# Minibinder variants against an ABM domain-containing protein

Target, an ABM domain-containing protein: MKQGEKKFVEVCIYEVKPDKVEEFEQLVEQVAKHHRNFPGVLDVRYLKRTHRAVDFSAAKSGKPAIKLTRMPKSATYVLYWELNNPITHGKATKSGLEHFFKAFVRCLLSPPKMILGERIQ

Starting binder: GDDDEEDEANEKEAAAALKAALAGNLEPLLGLSDKVLDKLFAIARILLDKGFKFPSKRAEKIFDLMFLHLFFGGKFDKKSVKKIQKEAQ

Folding the sequences together gives this model.
């Protein structure tokens, strides 16, 4: 973590068409590589939803949450990435969109839900 | 049922707004409901997946600006429409 700098964070939730899951996972591999090579990007992580929140009841008893077994209408993914400041975020976002915007649109059921903020720990 | 009729109306409104926008008339975008915006996004996905050929470079620029705006959760109002018209020139 760089000294004295605020960490700027973007979190995105993607709802992906089930028949585009393979294409999306290949896409975000390339997007993550692009972002990690961009100056001032500090961390990039993608996760795939594999469990339901309702399955948290098992975790209250010290047991593993139950894995999704239904075919959902969408496959949910979350991006977390952090950058050294909001100016870098703007530049990195513009660069990423120039390469990947339409590829994201082909895979998504809806626009991503986005949260922009600062890392607080 | 009722949901099917509402979906067809929303899809028809979205398609008409997009057609007008690609012809340079962005007025039908103003005030579109979230449900119509969802249909608008779905139409864009289909067009891009099928390799839709835009009728002009200006139409493609309008499309890109519209869907970039939607991608970031934007709705269409007079300010955003004016900005898209300016940037697409």
């Amino acid at each position: 973590m760089k000294q004295g700098e605020k960490k700027f964070v973007e979190v995105c939730i993607y709802e992906v068409k089930p028949d585009k899951v393979e294409e999306f996972e290949q896409l975000v591999e390339q997007v993550a590589k692009h972002h990690r090579n961009f100056p001032g990007v500090l961390d990039v992580r993608y996760l795939k939803r594999t469990h339901r929140a309702v399955d948290f009841s098992a975790a209250k008893s010290g047991k593993p949450a139950i894995k999704l077994t239904r075919m959902p209408k969408s496959a949910t993914y979350v991006l977390y990435w952090e950058l050294n400041n909001p100016i870098t975020h703007g530049k990195a976002t513009k660069s990423g969109l120039e390469h990947f915007f339409k590829a994201f649109v082909r895979c998504l059921l809806s626009p991503p839900k986005m949260i922009l903020g600062e890392r607080i720990q | 049922g009722d949901d099917d009729e509402e979906d067809e109306a929303n899809e028809k409104e979205a398609a008409a707004a997009l057609k007008a926008a690609l012809a340079g008339n962005l007025e039908p975008l103003l005030g579109l409901s979230d449900k119509v915006l969802d249909k608008l996004f779905a139409i864009a996905r289909i067009l891009l997946d099928k390799g839709f050929k835009f009728p002009s470079k200006r139409a493609e620029k309008i499309f890109d600006l519209m869907f970039l705006h939607l991608f970031f959760g934007g709705k269409f109002d007079k300010k955003s429409v004016k900005k898209i018209q300016k940037e697409a020139q």

All structures and outcomes here are computed predictions, with no experimental confirmation.

## The aromatic side chains and their neighbours

What do L48H, D49S and F72Y do together to the starting binder?

Result: The variant ranks lower and is set aside. In the starting design, L48 rests against target K102 and V105, D49 forms a salt bridge with target K20, and F72 meets target T93, L97 and M114. The variant cannot be placed reliably, and no single substitution can be blamed.

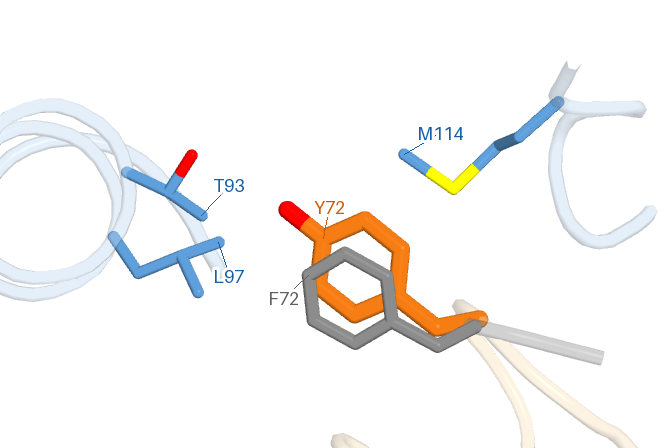
F72Y laid onto the earlier pose near target T93, L97 and M114, with the old side chain gray, the new one orange and target residues blue. Only one of the repeated predictions is pictured each time, with dashes for its possible hydrogen bonds; a bond that most other predictions lack is treated as absent in the text.

How does F71W, in binder helix 3, fare?

Result: It ranks higher and becomes the parent sequence, on which further substitutions are made. Tryptophan keeps phenylalanine's contacts with target F101, F104, L108 and P112 and also reaches L97 and M114. Its larger ring system probably covers this hydrophobic patch more fully.

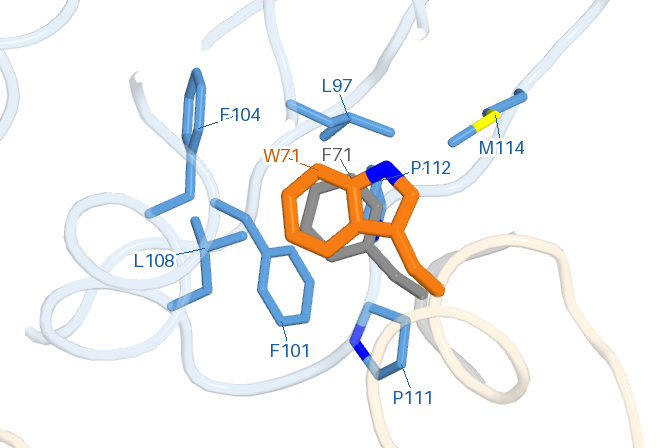
F71W among target L97, F101, F104, L108, P112 and M114.

What follows from combining F41S, L68M and F72Y?

Result: The combination underperforms the parent sequence in silico. Serine gives up the packing of F41 against target V105 and the L108 to P111 loop. M68 still meets target L97 and F101, while Y72 retains only target M114. Lost hydrophobic contact is a plausible cause, though the substitutions are not separated here.

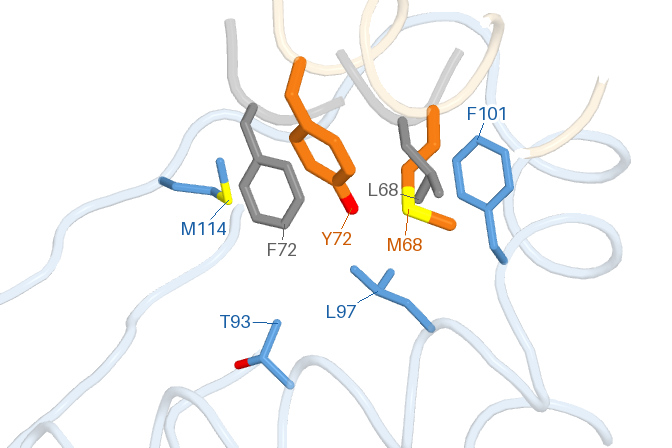
F72Y and L68M beside target T93, L97, F101 and M114.

What happens with W71S?

Result: This variant ranks far lower. Of the broad target patch under the tryptophan, serine touches only F101. A small polar side chain presumably leaves much of that nonpolar surface uncovered.

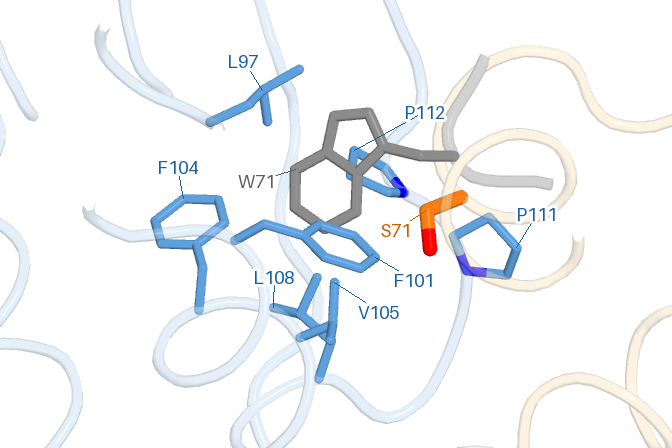
W71S facing target L97, F101, F104, L108 and P112.

How do F41Y, F67S and F72V perform as a set?

Result: They underperform by a wide margin in silico. In the parent sequence, F41 lies along the target loop, F67 meets target F101, and F72 reaches target L97 and M114. Altering all these rings may remove too much hydrophobic packing, but the variant has no dependable modelled placement to confirm it.

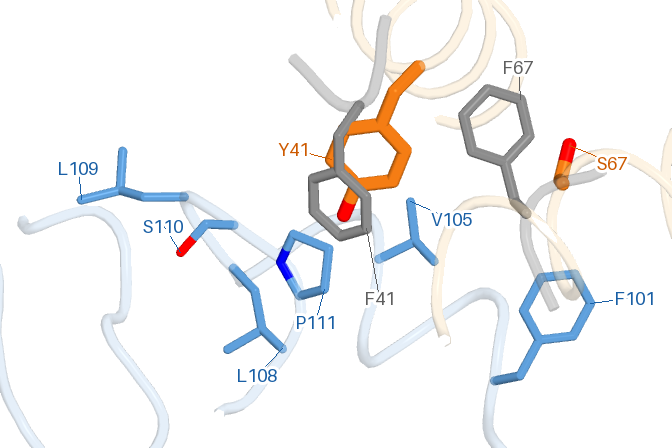
F41Y and F67S with target F101, V105 and L108 to P111.

## Around target V105 and the adjoining loop

Where does a variant with D38Q, L48V and F67L rank?

Result: It ranks higher, and all three substitutions enter the parent sequence. V48 touches target K102, V105 and R106 as leucine does, and L67 adds target V105 to the existing contact with F101. Neither residue at binder position 38 holds a stable target contact. The gain comes despite a lost salt bridge from binder E60 to target K102 and a lost contact between binder W71 and target L97. The smaller side chains may fit better, but none can be credited alone.

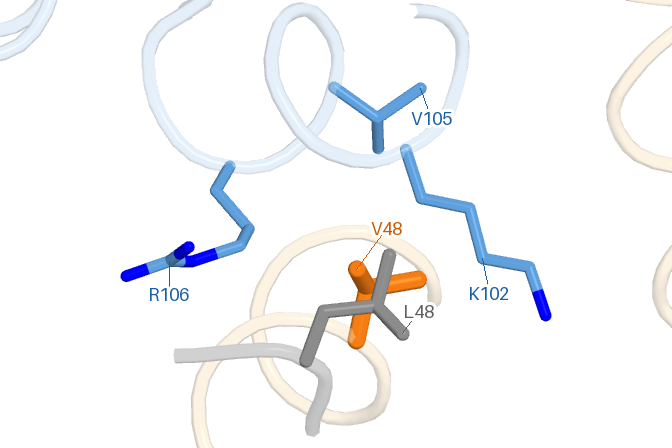
L48V against target K102, V105 and R106.

What does F41Y, in binder helix 2, do by itself?

Result: The variant ranks lower. Phenylalanine lies against target L108, L109, S110 and P111, whereas tyrosine only grazes P111. The added hydroxyl seems hard to accommodate against this loop.

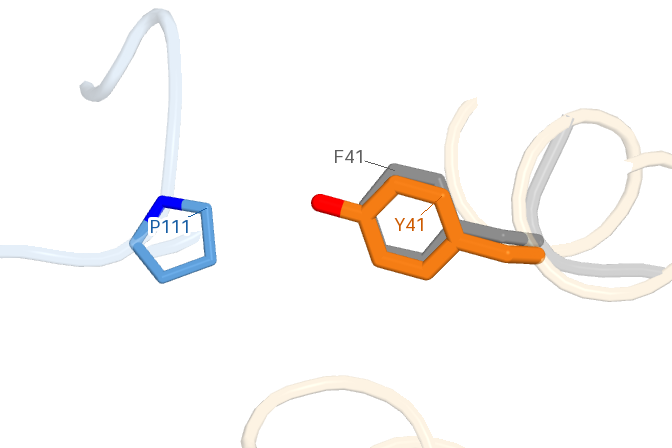
F41Y near target P111, with the old binder laid onto the new pose.

What is the effect of L70W in binder helix 3?

Result: It underperforms in silico. Leucine just brushes target P111, and tryptophan finds no lasting partner. Binder F41 also loses target L108, L109 and S110, which suggests that bulk at this edge disturbs the packing nearby.

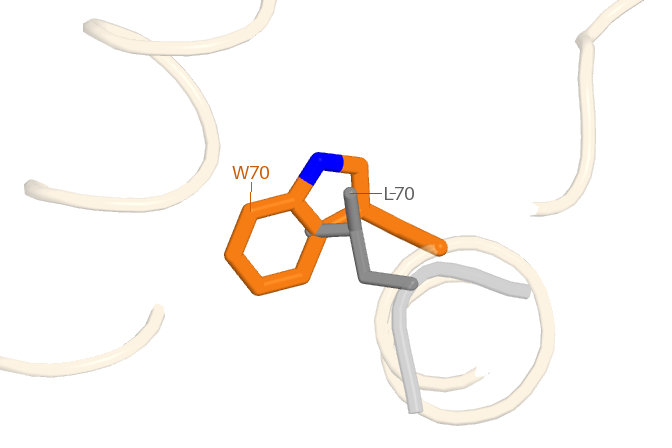
L70W, with no target residue close enough to be drawn.

How does the binder respond to F41G, R45V and V48H?

Result: Its rank is far lower. Glycine removes the ring that covers the target loop, valine replaces an arginine that hydrogen bonds to the target L108 backbone, and histidine brings a polar ring to the site facing target V105. With no reliable placement for the variant, their separate effects are unknown.

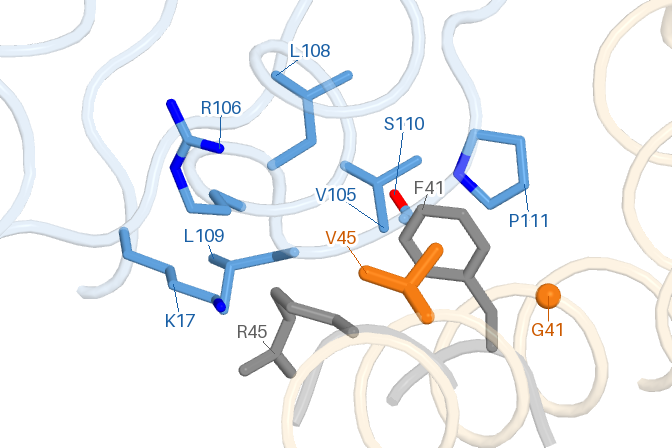
R45V and F41G with target K17, V105, R106 and L108 to P111.

What about V48D alone?

Result: It ranks far below the parent sequence. Valine sits against target K102, V105 and R106, while the aspartate variant yields no trustworthy complex. Lysine and arginine might look like partners for an acid, but their side chains also have long hydrocarbon stretches. Together with V105, these probably make a site that suits a nonpolar residue.

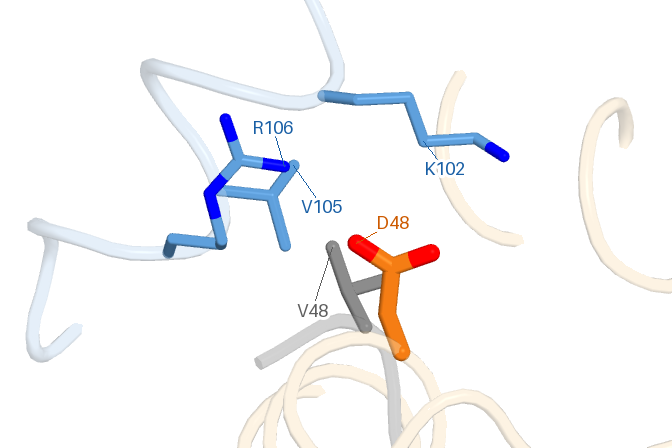
V48D beside target K102, V105 and R106.

How does R45S, in binder helix 2, compare?

Result: It greatly outperforms the parent sequence in silico and is carried forward. Arginine contacts target V105 and R106 and hydrogen bonds to the L108 backbone, but it also puts a positive charge next to target K17. Serine keeps the L108 bond and the V105 packing, and adds hydrogen bonds to K17 and the V105 backbone. The likely benefit is a close polar fit in place of charge repulsion.

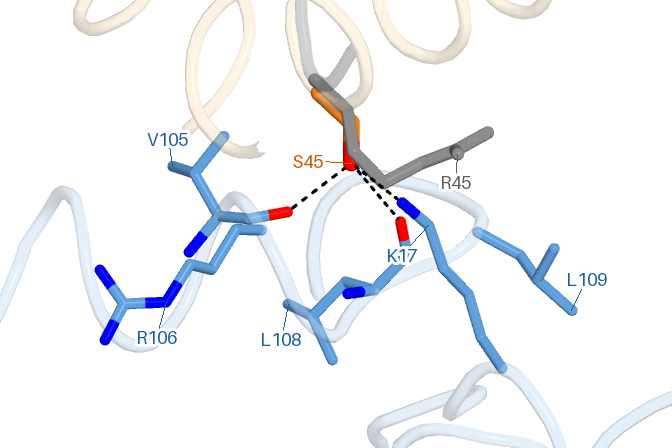
R45S with target K17, V105, R106 and L108.

## The hydrophobic patch and its borders

What does W71E do?

Result: The variant ranks far lower. Tryptophan now spans target F101, F104, V105, L108, P112 and M114, of which glutamate keeps only F101 and P112. Besides covering less, it probably pays a price for holding a charge against nonpolar surface.

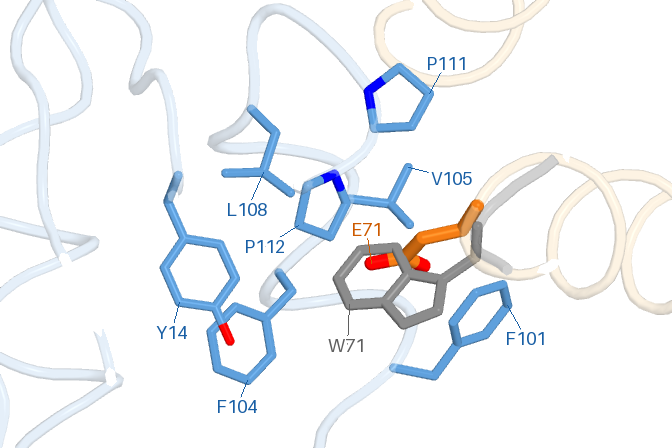
W71E among target Y14, F101, F104, V105, L108 and P112.

How does S45Q fare?

Result: It underperforms heavily in silico. Serine's hydrogen bonds to target K17 and the V105 and L108 backbone disappear, and glutamine only skims V105, L108 and L109. Binder F41 also loses most of its loop contact. Polarity alone appears insufficient, as glutamine may be too long for this spot.

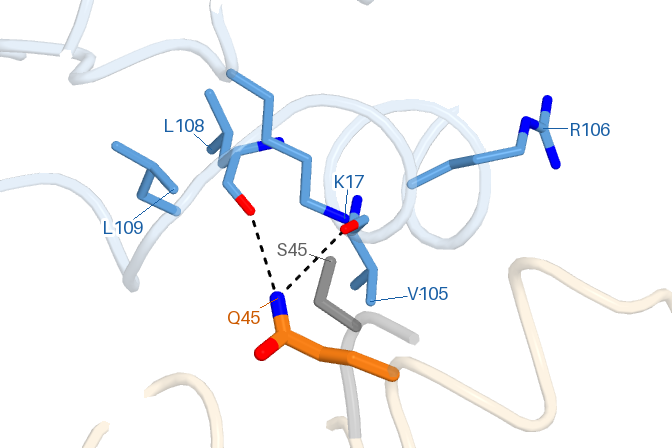
S45Q near target K17, V105, L108 and L109.

What happens when F72Y is made alone?

Result: The rank is about the same, and the parent sequence keeps F72. Phenylalanine meets target L97 and M114, and tyrosine only M114, so that L97 contact seems dispensable here. This hints that the earlier combinations containing F72Y suffer from their other substitutions, although their parent sequences differ.

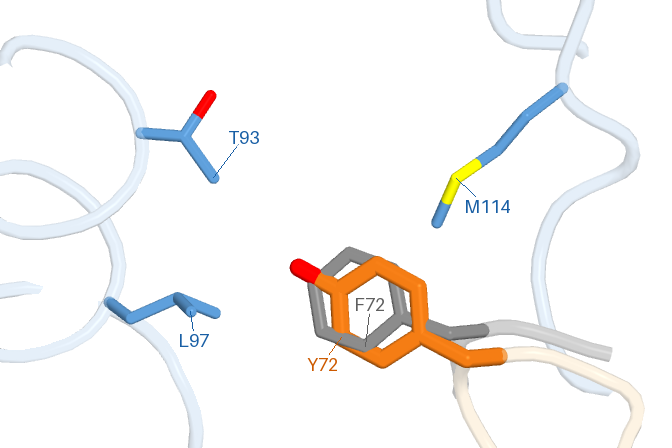
F72Y beside target T93, L97 and M114.

What comes of L67I, L68M and W71I, all in binder helix 3?

Result: Together they rank lower. I67 keeps target V105 but loses F101, and M68 preserves the contacts with target L97 and F101. I71 reaches only F101 and P112 on the target. Thinner coverage of the patch is a reasonable explanation for the set.

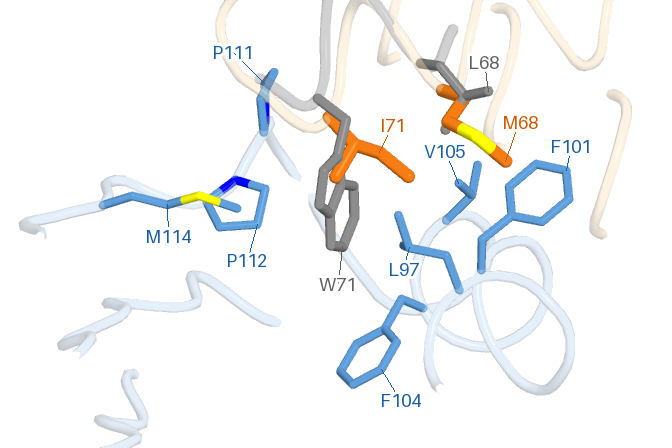
W71I and L68M with target L97, F101, F104, P112 and M114.

Where do F41L, I46L and V48M leave the design?

Result: It ranks far lower. In the parent sequence, F41 covers the target loop, I46 lightly touches target K17, and V48 meets target K102 and V105. All the replacements are hydrophobic, yet no convincing complex emerges. Shape may therefore matter, though the responsible position is unresolved.

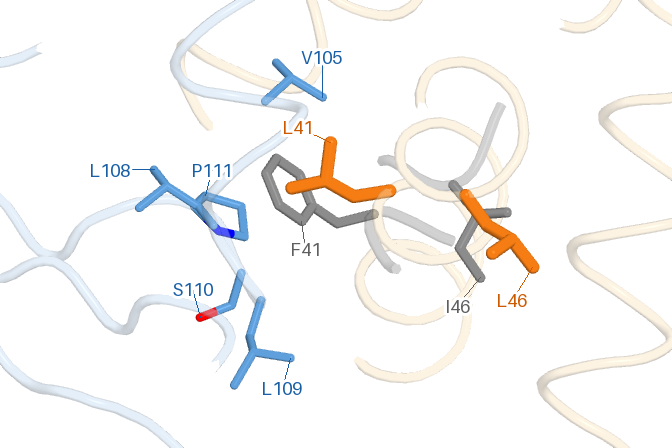
F41L and I46L near target V105 and L108 to P111.

How does W71I perform on its own?

Result: It underperforms in silico. Isoleucine retains target F101, V105 and P112 but loses F104, L108 and M114. Its nonpolar character may explain why the setback is milder than with serine or glutamate, but it lacks the reach of tryptophan.

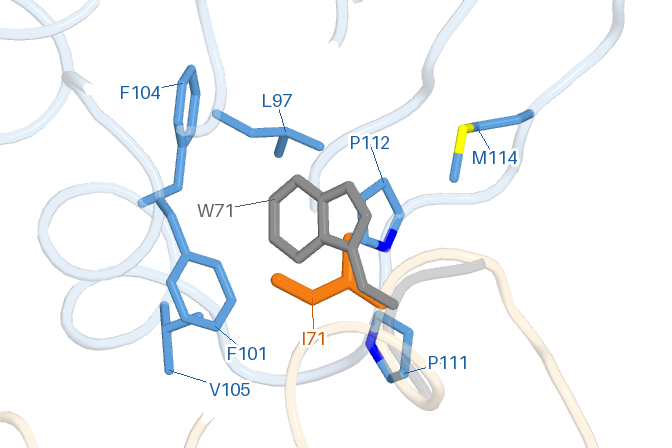
W71I facing target F101, F104, V105, P112 and M114.

What is the combined effect of L22M, V48L and M66L?

Result: The variant ranks lower. Binder positions 22, in helix 1, and 66, in helix 3, have no persistent target contact before or after. L48 keeps target K102 and V105 and adds R106, and binder E60 regains its salt bridge with target K102. These contacts do not explain the drop.

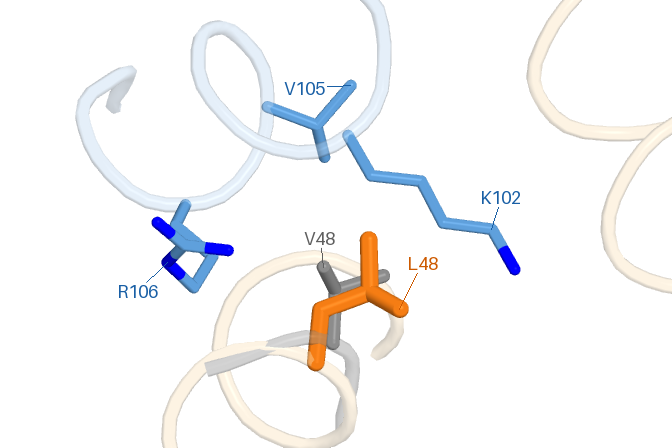
V48L against target K102, V105 and R106.

## The whole interface

The best design carries D38Q, R45S, L48V, F67L and F71W. It ranks far higher than the start, and its interface is predicted with confidence.

Final binder: GDDDEEDEANEKEAAAALKAALAGNLEPLLGLSDKVLQKLFAIASILVDKGFKFPSKRAEKIFDLMLLHLWFGGKFDKKSVKKIQKEAQ

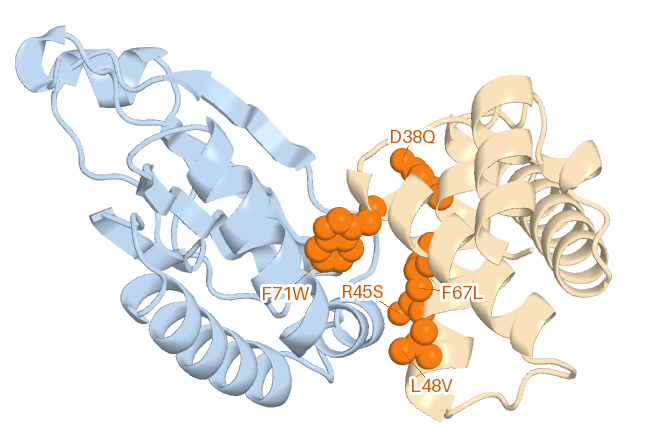
The final complex, with the target pale blue, the binder pale orange and the side chains that differ from the start as orange spheres.

On binder helix 3, the predictions favor a large aromatic at position 71, where tryptophan covers target F101, F104, V105, L108, P112 and M114. Leucines at 67 and 68 extend this hydrophobic face, and position 72 accepts phenylalanine or tyrosine.

On binder helix 2, they favor phenylalanine at 41 against the target's L108 to P111 loop, and a small hydrogen-bonding serine at 45 beside target K17 and the V105 and L108 backbone. Position 48 suits a nonpolar residue such as valine. Binder D49 and D64 form modelled salt bridges with target K20 and K102, respectively, although neither is tested alone.

The predictions disfavor smaller or charged residues at 71, tyrosine at 41, arginine or glutamine at 45, aspartate at 48 and tryptophan at 70.